Mutating a nanobody against a Magnetospirillum STAS domain

A helical glutamate, one turn from a tyrosine and next to an aspartate, marks this site on the target, a STAS domain-containing protein from Magnetospirillum. The binder is a nanobody of 120 residues. All structures and outcomes here are predicted by a model, and none comes from an experiment.

Target sequence: MQYKVQNDGNIALVVLEGQLDFSANDTFEKLLDTLKSSKPAKLVFDLSGLTTIDSVGLGLLYIASEDLQGVPVVLRNPQGYVARLLDLTDASKMFQIERM

Starting nanobody: QVQLQESGGGLVQPGGSLRLSCAASGSLYIVLREGWYRQTPGNQRELVATIRSNGGTRYADSLKGRFTISRENAENTVYLQMNSLKPEDTAIYYCKYEGLDENLIYHRYWGQGTQVTVSS

Predicted starting complex, target first:
């Protein structure tokens, strides 16, 4: 998994690419440390570049929401299997999902 | 459903050590993270330490390397080794268990808490 953080005022835009899975644990933890330090008012994950996600990867997104308590988390532009997994697991109860 | 039982708290003098244990009965389909938090009267629970599914650990900066989290998978138990205890470490310590059920729904569970008191 690769990521790029783009700040737009108080909004953190995180562009994710590749595979969000068990192997992404350490990379995602470093990402979370950066986000906690910047203290954004809103967090956006751009998922348009994700090719796959597994159960652990979905869990990492929930952990981000838990660690940034009170910060809205938006999942933007999920594709293919990623979009289907988010729908099947009712992720909209925990995240705002945007398609643009 | 998961139930958590903390143990190992008590009264200790400054500079002393305690080892907290959190035994889980039951499990989630996927365990994402386990951890220890603490709370003093009038304050929110604060992070002490976490251990992730890959074994990665994280600690609150204020602990300055005095505490160590570990997991024993065979016993479904998480430990917190607390060394060089100070009066400011006096709190109720809670364990937390986070994961996904078989439908990949996120759940978090808290233990009942164990009192740690550091005083002369």
């Amino acid at each position: 998994m690769q990521y790029k953080v783009q700040n737009d005022g108080n909004i953190a835009l995180v562009v994710l690419e590749g595979q969000l899975d068990f192997s992404a644990n350490d990379t995602f933890e470093k990402l979370l440390d950066t986000l906690k330090s910047s203290k954004p008012a809103k967090l956006v994950f751009d998922l348009s570049g994700l090719t796959t996600i597994d159960s652990v990867g979905l869990g990492l997104l929930y952990i981000a929401s838990e660690d940034l308590q009170g910060v809205p988390v938006v999942l933007r532009n999920p594709q293919g299997y990623v979009a289907r997994l988010l729908d099947l697991t009712d992720a909209s109860k925990m995240f705002q999902i945007e398609r643009m | 459903q998961v139930q958590l039982q903390e143990s190992g708290g008590g009264l200790v003098q400054p500079g002393g050590s305690l080892r907290l244990s959190c035994a889980a009965s039951g499990s989630l389909y996927i365990v994402l993270r386990e951890g220890w938090y603490r709370q003093t009267p009038g304050n929110q629970r604060e992070l002490v330490a976490t251990i992730r599914s890959n074994g990665g650990t994280r600690y609150a900066d204020s602990l300055k390397g005095r505490f160590t989290i570990s997991r024993e998978n065979a016993e479904n138990t998480v430990y917190l080794q607390m060394n060089s205890l100070k009066p400011e470490d006096t709190a109720i310590y809670y364990c937390k268990y986070e994961g996904l059920d078989e439908n990949l729904i996120y759940h978090r569970y808290w233990g009942q808490g164990t009192q740690v008191t550091v005083s002369s």

Numbering runs sequentially along each chain and follows no antibody scheme. The glutamate, target Glu66, initially faces CDR3, while CDR1 lies along the same helix and CDR2 reaches toward target Asn25 and Glu29. Each step mutates the working design, the best so far.

Step 1, K96G in CDR3, is predicted to weaken binding greatly. Glycine cannot keep the lysine's salt bridge to target Glu66, and contacts with target Ser55 and Asn25 also lapse in the other loops. The lysine may help hold this pose, and it stays.

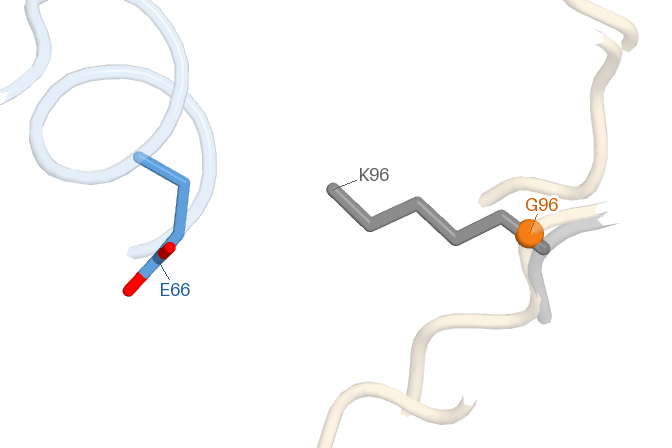
K96G beside target Glu66, with the old side chain gray, the new one orange and the target blue. Here and below, any dashes link polar atoms that lie close in one sampled model; the text goes by what most predictions agree on, which may be fewer bonds.

Step 2, S53N/R58Y/R108Q, is predicted to weaken binding and is dropped. In CDR2, Asn53 keeps a hydrogen bond to target Asn25 and adds contact with Phe22, but Tyr58 forfeits a salt bridge to target Asp33. In CDR3, Gln108 replaces a salt bridge to target Glu66 with a hydrogen bond. Losing positive charge against this acidic surface may be the cost.

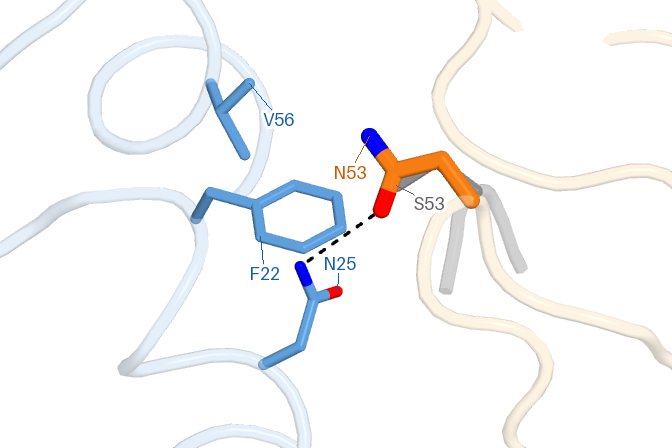
S53N with target Phe22, Asn25 and Val56.

For step 3, S53G/R58M/N103V, the prediction is much weaker binding, so the working design stands. Gly53 loses the hydrogen bond to target Asn25, and Met58 the salt bridge to target Asp33. Val103 in CDR3 only grazes target Thr89, as before. Binder Asn54 also releases target Phe22 and Asp26, suggesting a loosened CDR2.

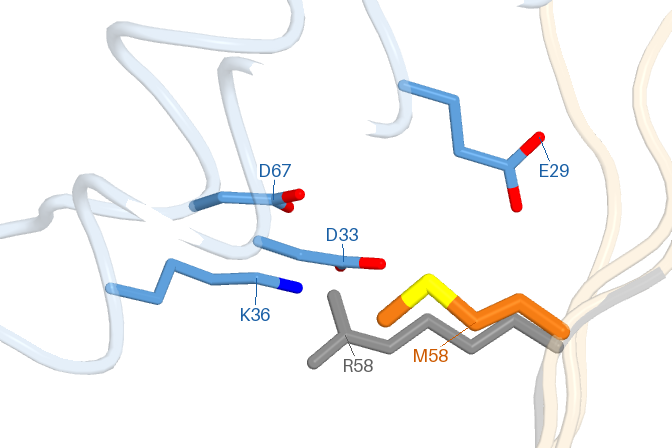
R58M with target Glu29, Asp33, Lys36 and Asp67.

Step 4, G56L in CDR2, leaves predicted binding about the same and is not kept. Leucine rests against target Glu29, where glycine had no lasting contact. Its neighbours rearrange: binder Arg52 gains a hydrogen bond to target Asn25, while binder Asn54 loses one to target Asp26. Gains and losses may cancel.

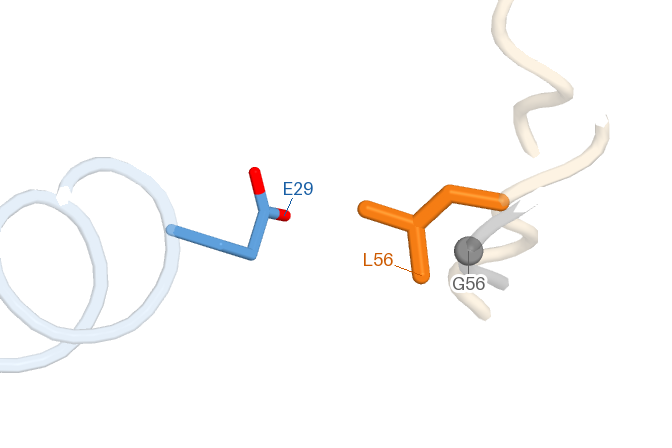
G56L with target Glu29.

Step 5, S53N alone, is predicted to strengthen binding and enters the working design. The longer amide still hydrogen-bonds to target Asn25 and also reaches the ring of target Phe22, which probably explains the gain. The setback in step 2 therefore points to R58Y, R108Q or both.

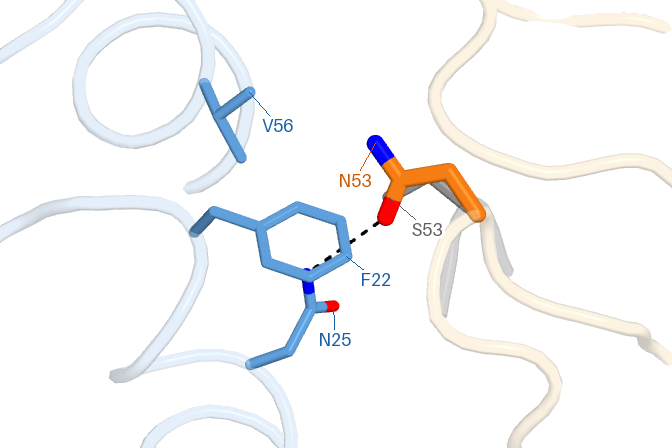
S53N beside target Phe22, Asn25 and Val56.

In step 6, I30G/L32F/N54D is predicted to weaken binding sharply and is discarded. In CDR1, Gly30 gives up target Ser55, and Phe32 keeps target Gly59 but loses Ile63. In CDR2, Asp54 sets a negative charge beside target Asp26, formerly a hydrogen-bond partner, and binder Asn53 loses its contacts. Both repulsion and poorer fit could contribute.

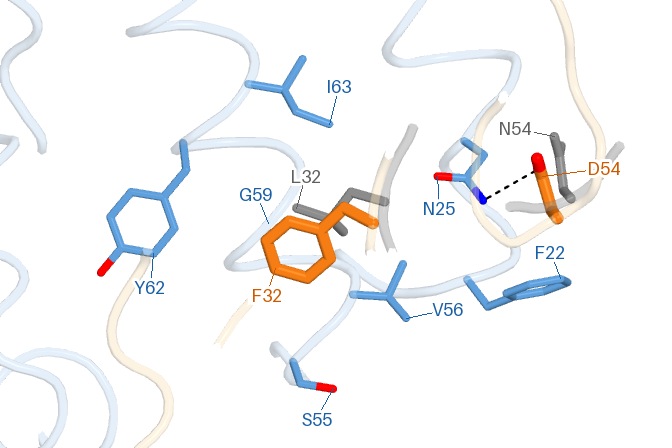
N54D and L32F with target Phe22, Asn25, Gly59 and Ile63.

Weaker binding is predicted for step 7, I30R/R52N/N54D, which is also set aside. Arg30 hydrogen-bonds to target Ser55 and meets Val56, but Asn52 abandons the salt bridges to target Asp26 and Glu29. With Asp54 again near target Asp26, CDR2 seems poorly matched in charge to this acidic patch.

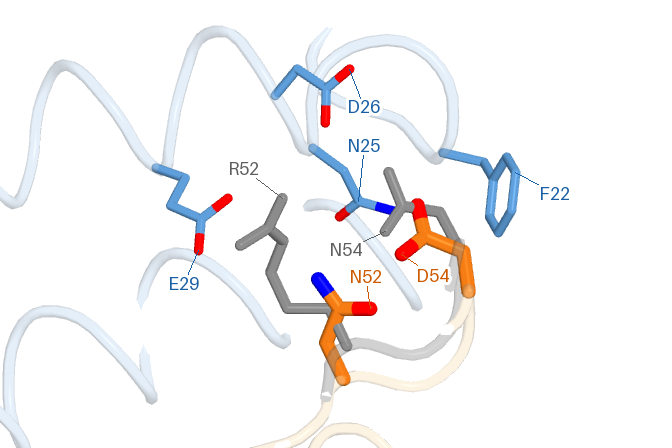
N54D and R52N with target Phe22, Asn25, Asp26 and Glu29.

Step 8, L28F/E34M/E98S, is predicted to strengthen binding, and all three mutations are carried forward. Glu98 in CDR3 sits close to the like charge of target Glu66, whereas serine offers it a hydrogen bond. Positions 28 and 34 in CDR1 make no stable target contact before or after. The pose shifts, and binder Arg33 gains a salt bridge to target Glu66. Relief of repulsion is plausible, though no mutation is tested alone.

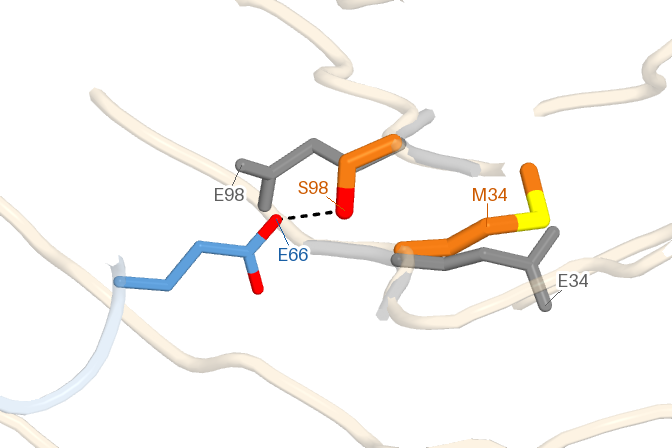
E98S and E34M with target Glu66, the old binder laid onto the new pose.

Step 9, R33K/R52M/Y106K, is predicted to weaken binding greatly and is rejected. In the working design, Arg33 pairs with target Glu66 and Asp67, Arg52 pairs with target Glu29, and Tyr106 in CDR3 lies against target Tyr62, Glu66 and Met94. The variant cannot be placed reliably, so it offers no new contacts to interpret.

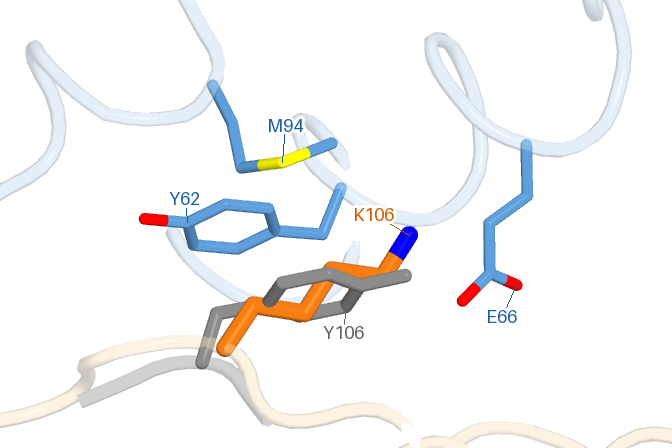
Y106K with target Tyr62, Glu66 and Met94, the variant laid onto the earlier design's pose.

A large drop in predicted binding follows step 10, R33Y/I105Y/R108Y, and the working design is unchanged. Tyr33 hydrogen-bonds to target Glu66 but cannot replace arginine's salt bridges. In CDR3, Tyr105 keeps target Thr89 and adds Asp90, while Tyr108 loses a faint contact with target Met94. Binder Ser98 and Tyr106 lose their hydrogen bonds to target Glu66, so disruption around that acid may be responsible.

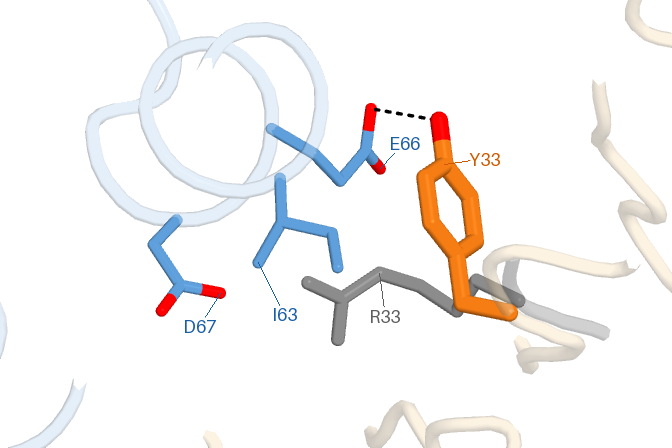
R33Y with target Ile63, Glu66 and Asp67.

Step 11, N53G/G56L/K96G, is predicted to strengthen binding and becomes the working design. Leu56 settles against target Glu29, binder Arg58 gains a salt bridge to that acid, and binder Ile30 and Arg33 regain target Ser55 and Ile63, respectively. Credit cannot be divided. Going into this step, Asn53 and Lys96 already lack stable target contacts, which may explain why K96G, so costly in step 1, is now tolerated.

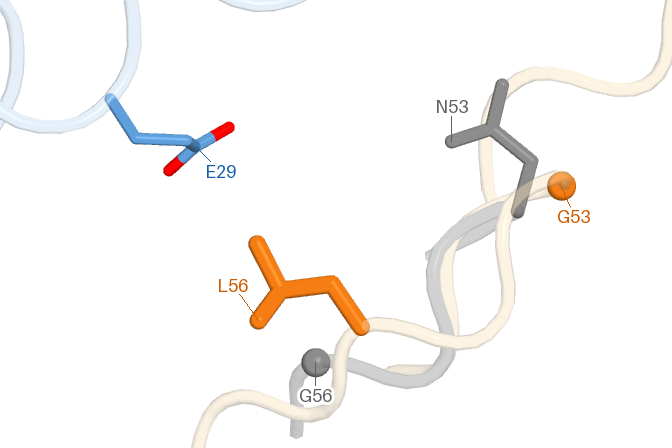
G56L and N53G with target Glu29.

In step 12, I30L/L100Q/R108H is predicted to weaken binding and is dropped. Leu30 preserves contact with target Ser55. In CDR3, Gln100 trades leucine's contacts with target Leu58 and Tyr62 for a hydrogen bond to the Ser55 backbone, and His108 only brushes target Glu66. A polar amide may be a poor substitute on that hydrophobic patch.

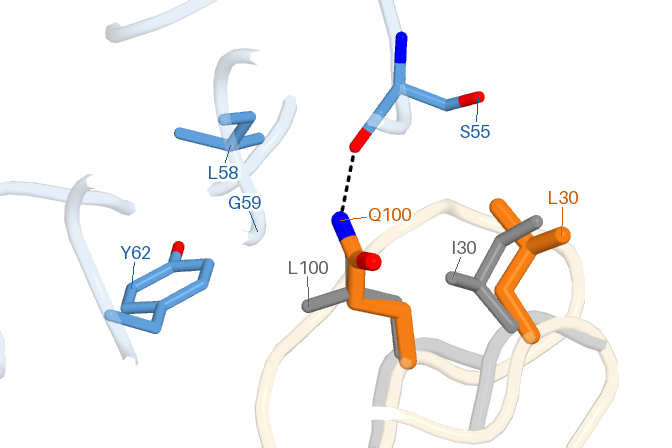
L100Q and I30L with target Ser55, Leu58, Gly59 and Tyr62.

Predicted binding hardly changes with step 13, R58G, which is not adopted. Glycine removes salt bridges to target Glu29 and Asp33, but also a positive charge near target Lys36. These effects may offset each other, so a salt bridge alone does not show that a residue matters.

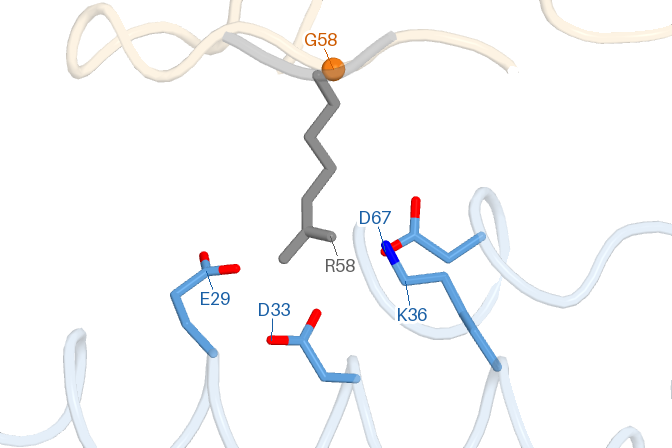
R58G with target Glu29, Asp33, Lys36 and Asp67.

Step 14, L32Y/L56I/I105L, is predicted to weaken binding severely and is discarded. Tyr32 keeps target Gly59 and hydrogen-bonds to the Ser55 backbone, but binder Ile30 loses that serine. Ile56 only skims target Glu29, while Leu105 retains target Thr89. As in step 6, a ring at binder position 32 may be too bulky against the helix, although neither step isolates it.

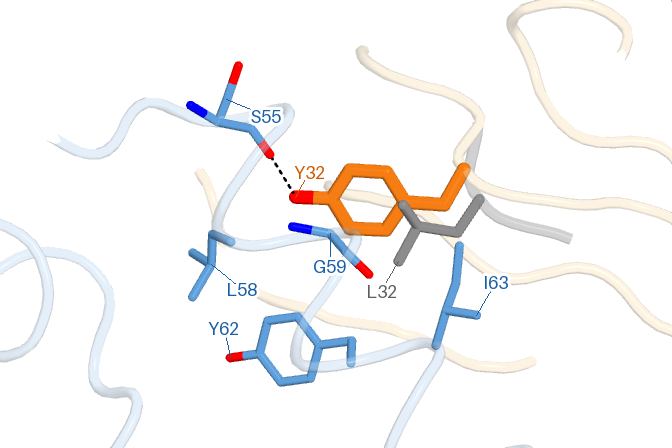
L32Y with target Ser55, Leu58, Gly59, Tyr62 and Ile63.

Much weaker binding is predicted for step 15, N103S/L104K/Y106M, so these CDR3 mutations are left behind. Position 103 remains marginal, and Lys104 keeps target Ser55 but loses Thr89. Met106 holds target Tyr62 but loses Met94 and the hydrogen bond to Glu66. Neighbouring binder residues shed contacts too, suggesting that the loop sits less snugly.

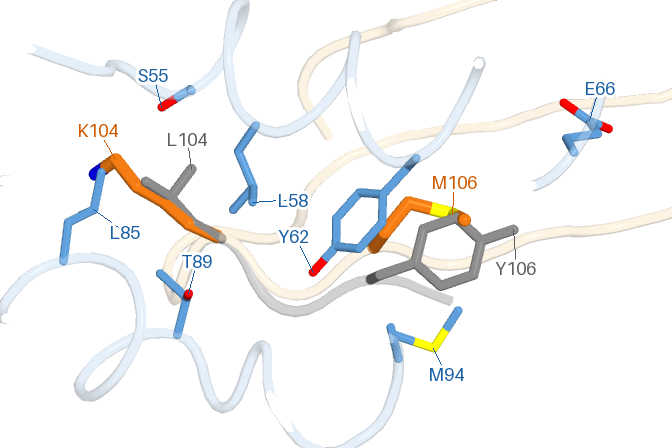
L104K and Y106M with target Ser55, Tyr62, Glu66, Thr89 and Met94.

Step 16, Y106V alone, is predicted to weaken binding greatly, and the tyrosine stays. No dependable pose emerges. Valine is short and lacks a hydroxyl, so it presumably can neither span target Tyr62 and Met94 nor hydrogen-bond to Glu66. This fits steps 9 and 15, which also remove the ring.

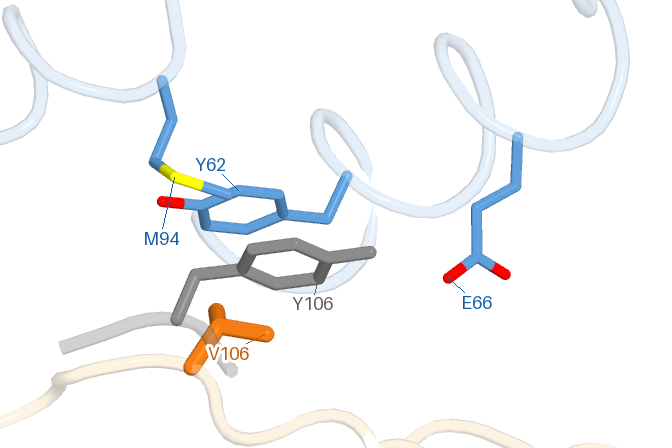
Y106V with target Tyr62, Glu66 and Met94.

Step 17, N54S in CDR2, makes no appreciable difference to predicted binding and is not kept. Asn54 by now only grazes target Asn25, and serine has no lasting contact, so there seems little to lose.

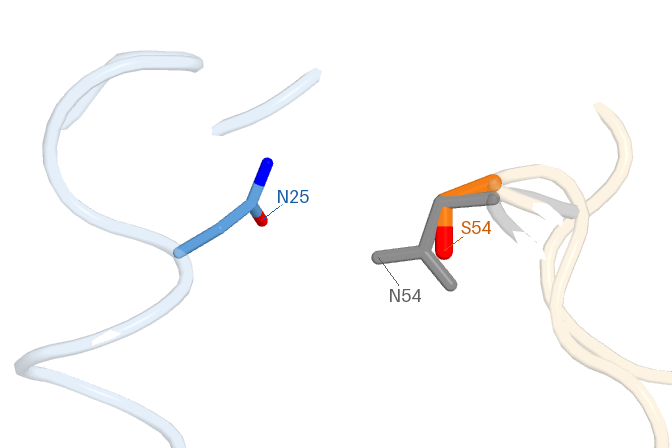
N54S with target Asn25.

The best design overall comes from step 11 and carries L28F/E34M/S53G/G56L/K96G/E98S relative to the start. It is predicted to bind far more strongly than the starting nanobody, and its interface is modelled with confidence.

Final nanobody: QVQLQESGGGLVQPGGSLRLSCAASGSFYIVLRMGWYRQTPGNQRELVATIRGNGLTRYADSLKGRFTISRENAENTVYLQMNSLKPEDTAIYYCGYSGLDENLIYHRYWGQGTQVTVSS

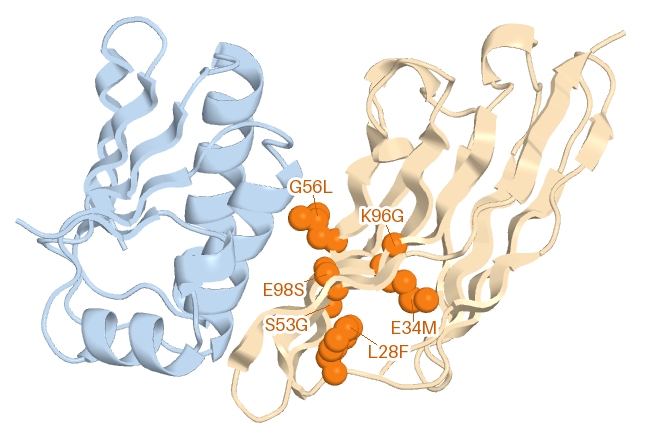
The whole final complex, target pale blue and binder pale orange, with side chains that differ from the start as orange spheres.

The predictions favor a binder that surrounds target Glu66 with hydrogen-bond donors and positive charge. Tyrosine at binder position 106 has the most direct support, joined by serine at 98 and by arginine at 33, which also pairs with target Asp67. They also favor aliphatic side chains at binder positions 30, 32, 100, 104 and 105, covering the target helix from Ser55 to Tyr62 and nearby Thr89, with binder Arg52 and Leu56 facing target Glu29. Most of these preferences are inferred from combined mutations.

Binder position 58 tolerates glycine and 54 tolerates serine, while the needs at 53 and 96 appear to depend on the pose. The predictions lean against acids near target Asp26 or Glu66, aromatic bulk at binder position 32, polar replacements for the binder's Leu100 and Leu104, and the loss of its Arg33, Arg52 or, most clearly, Tyr106.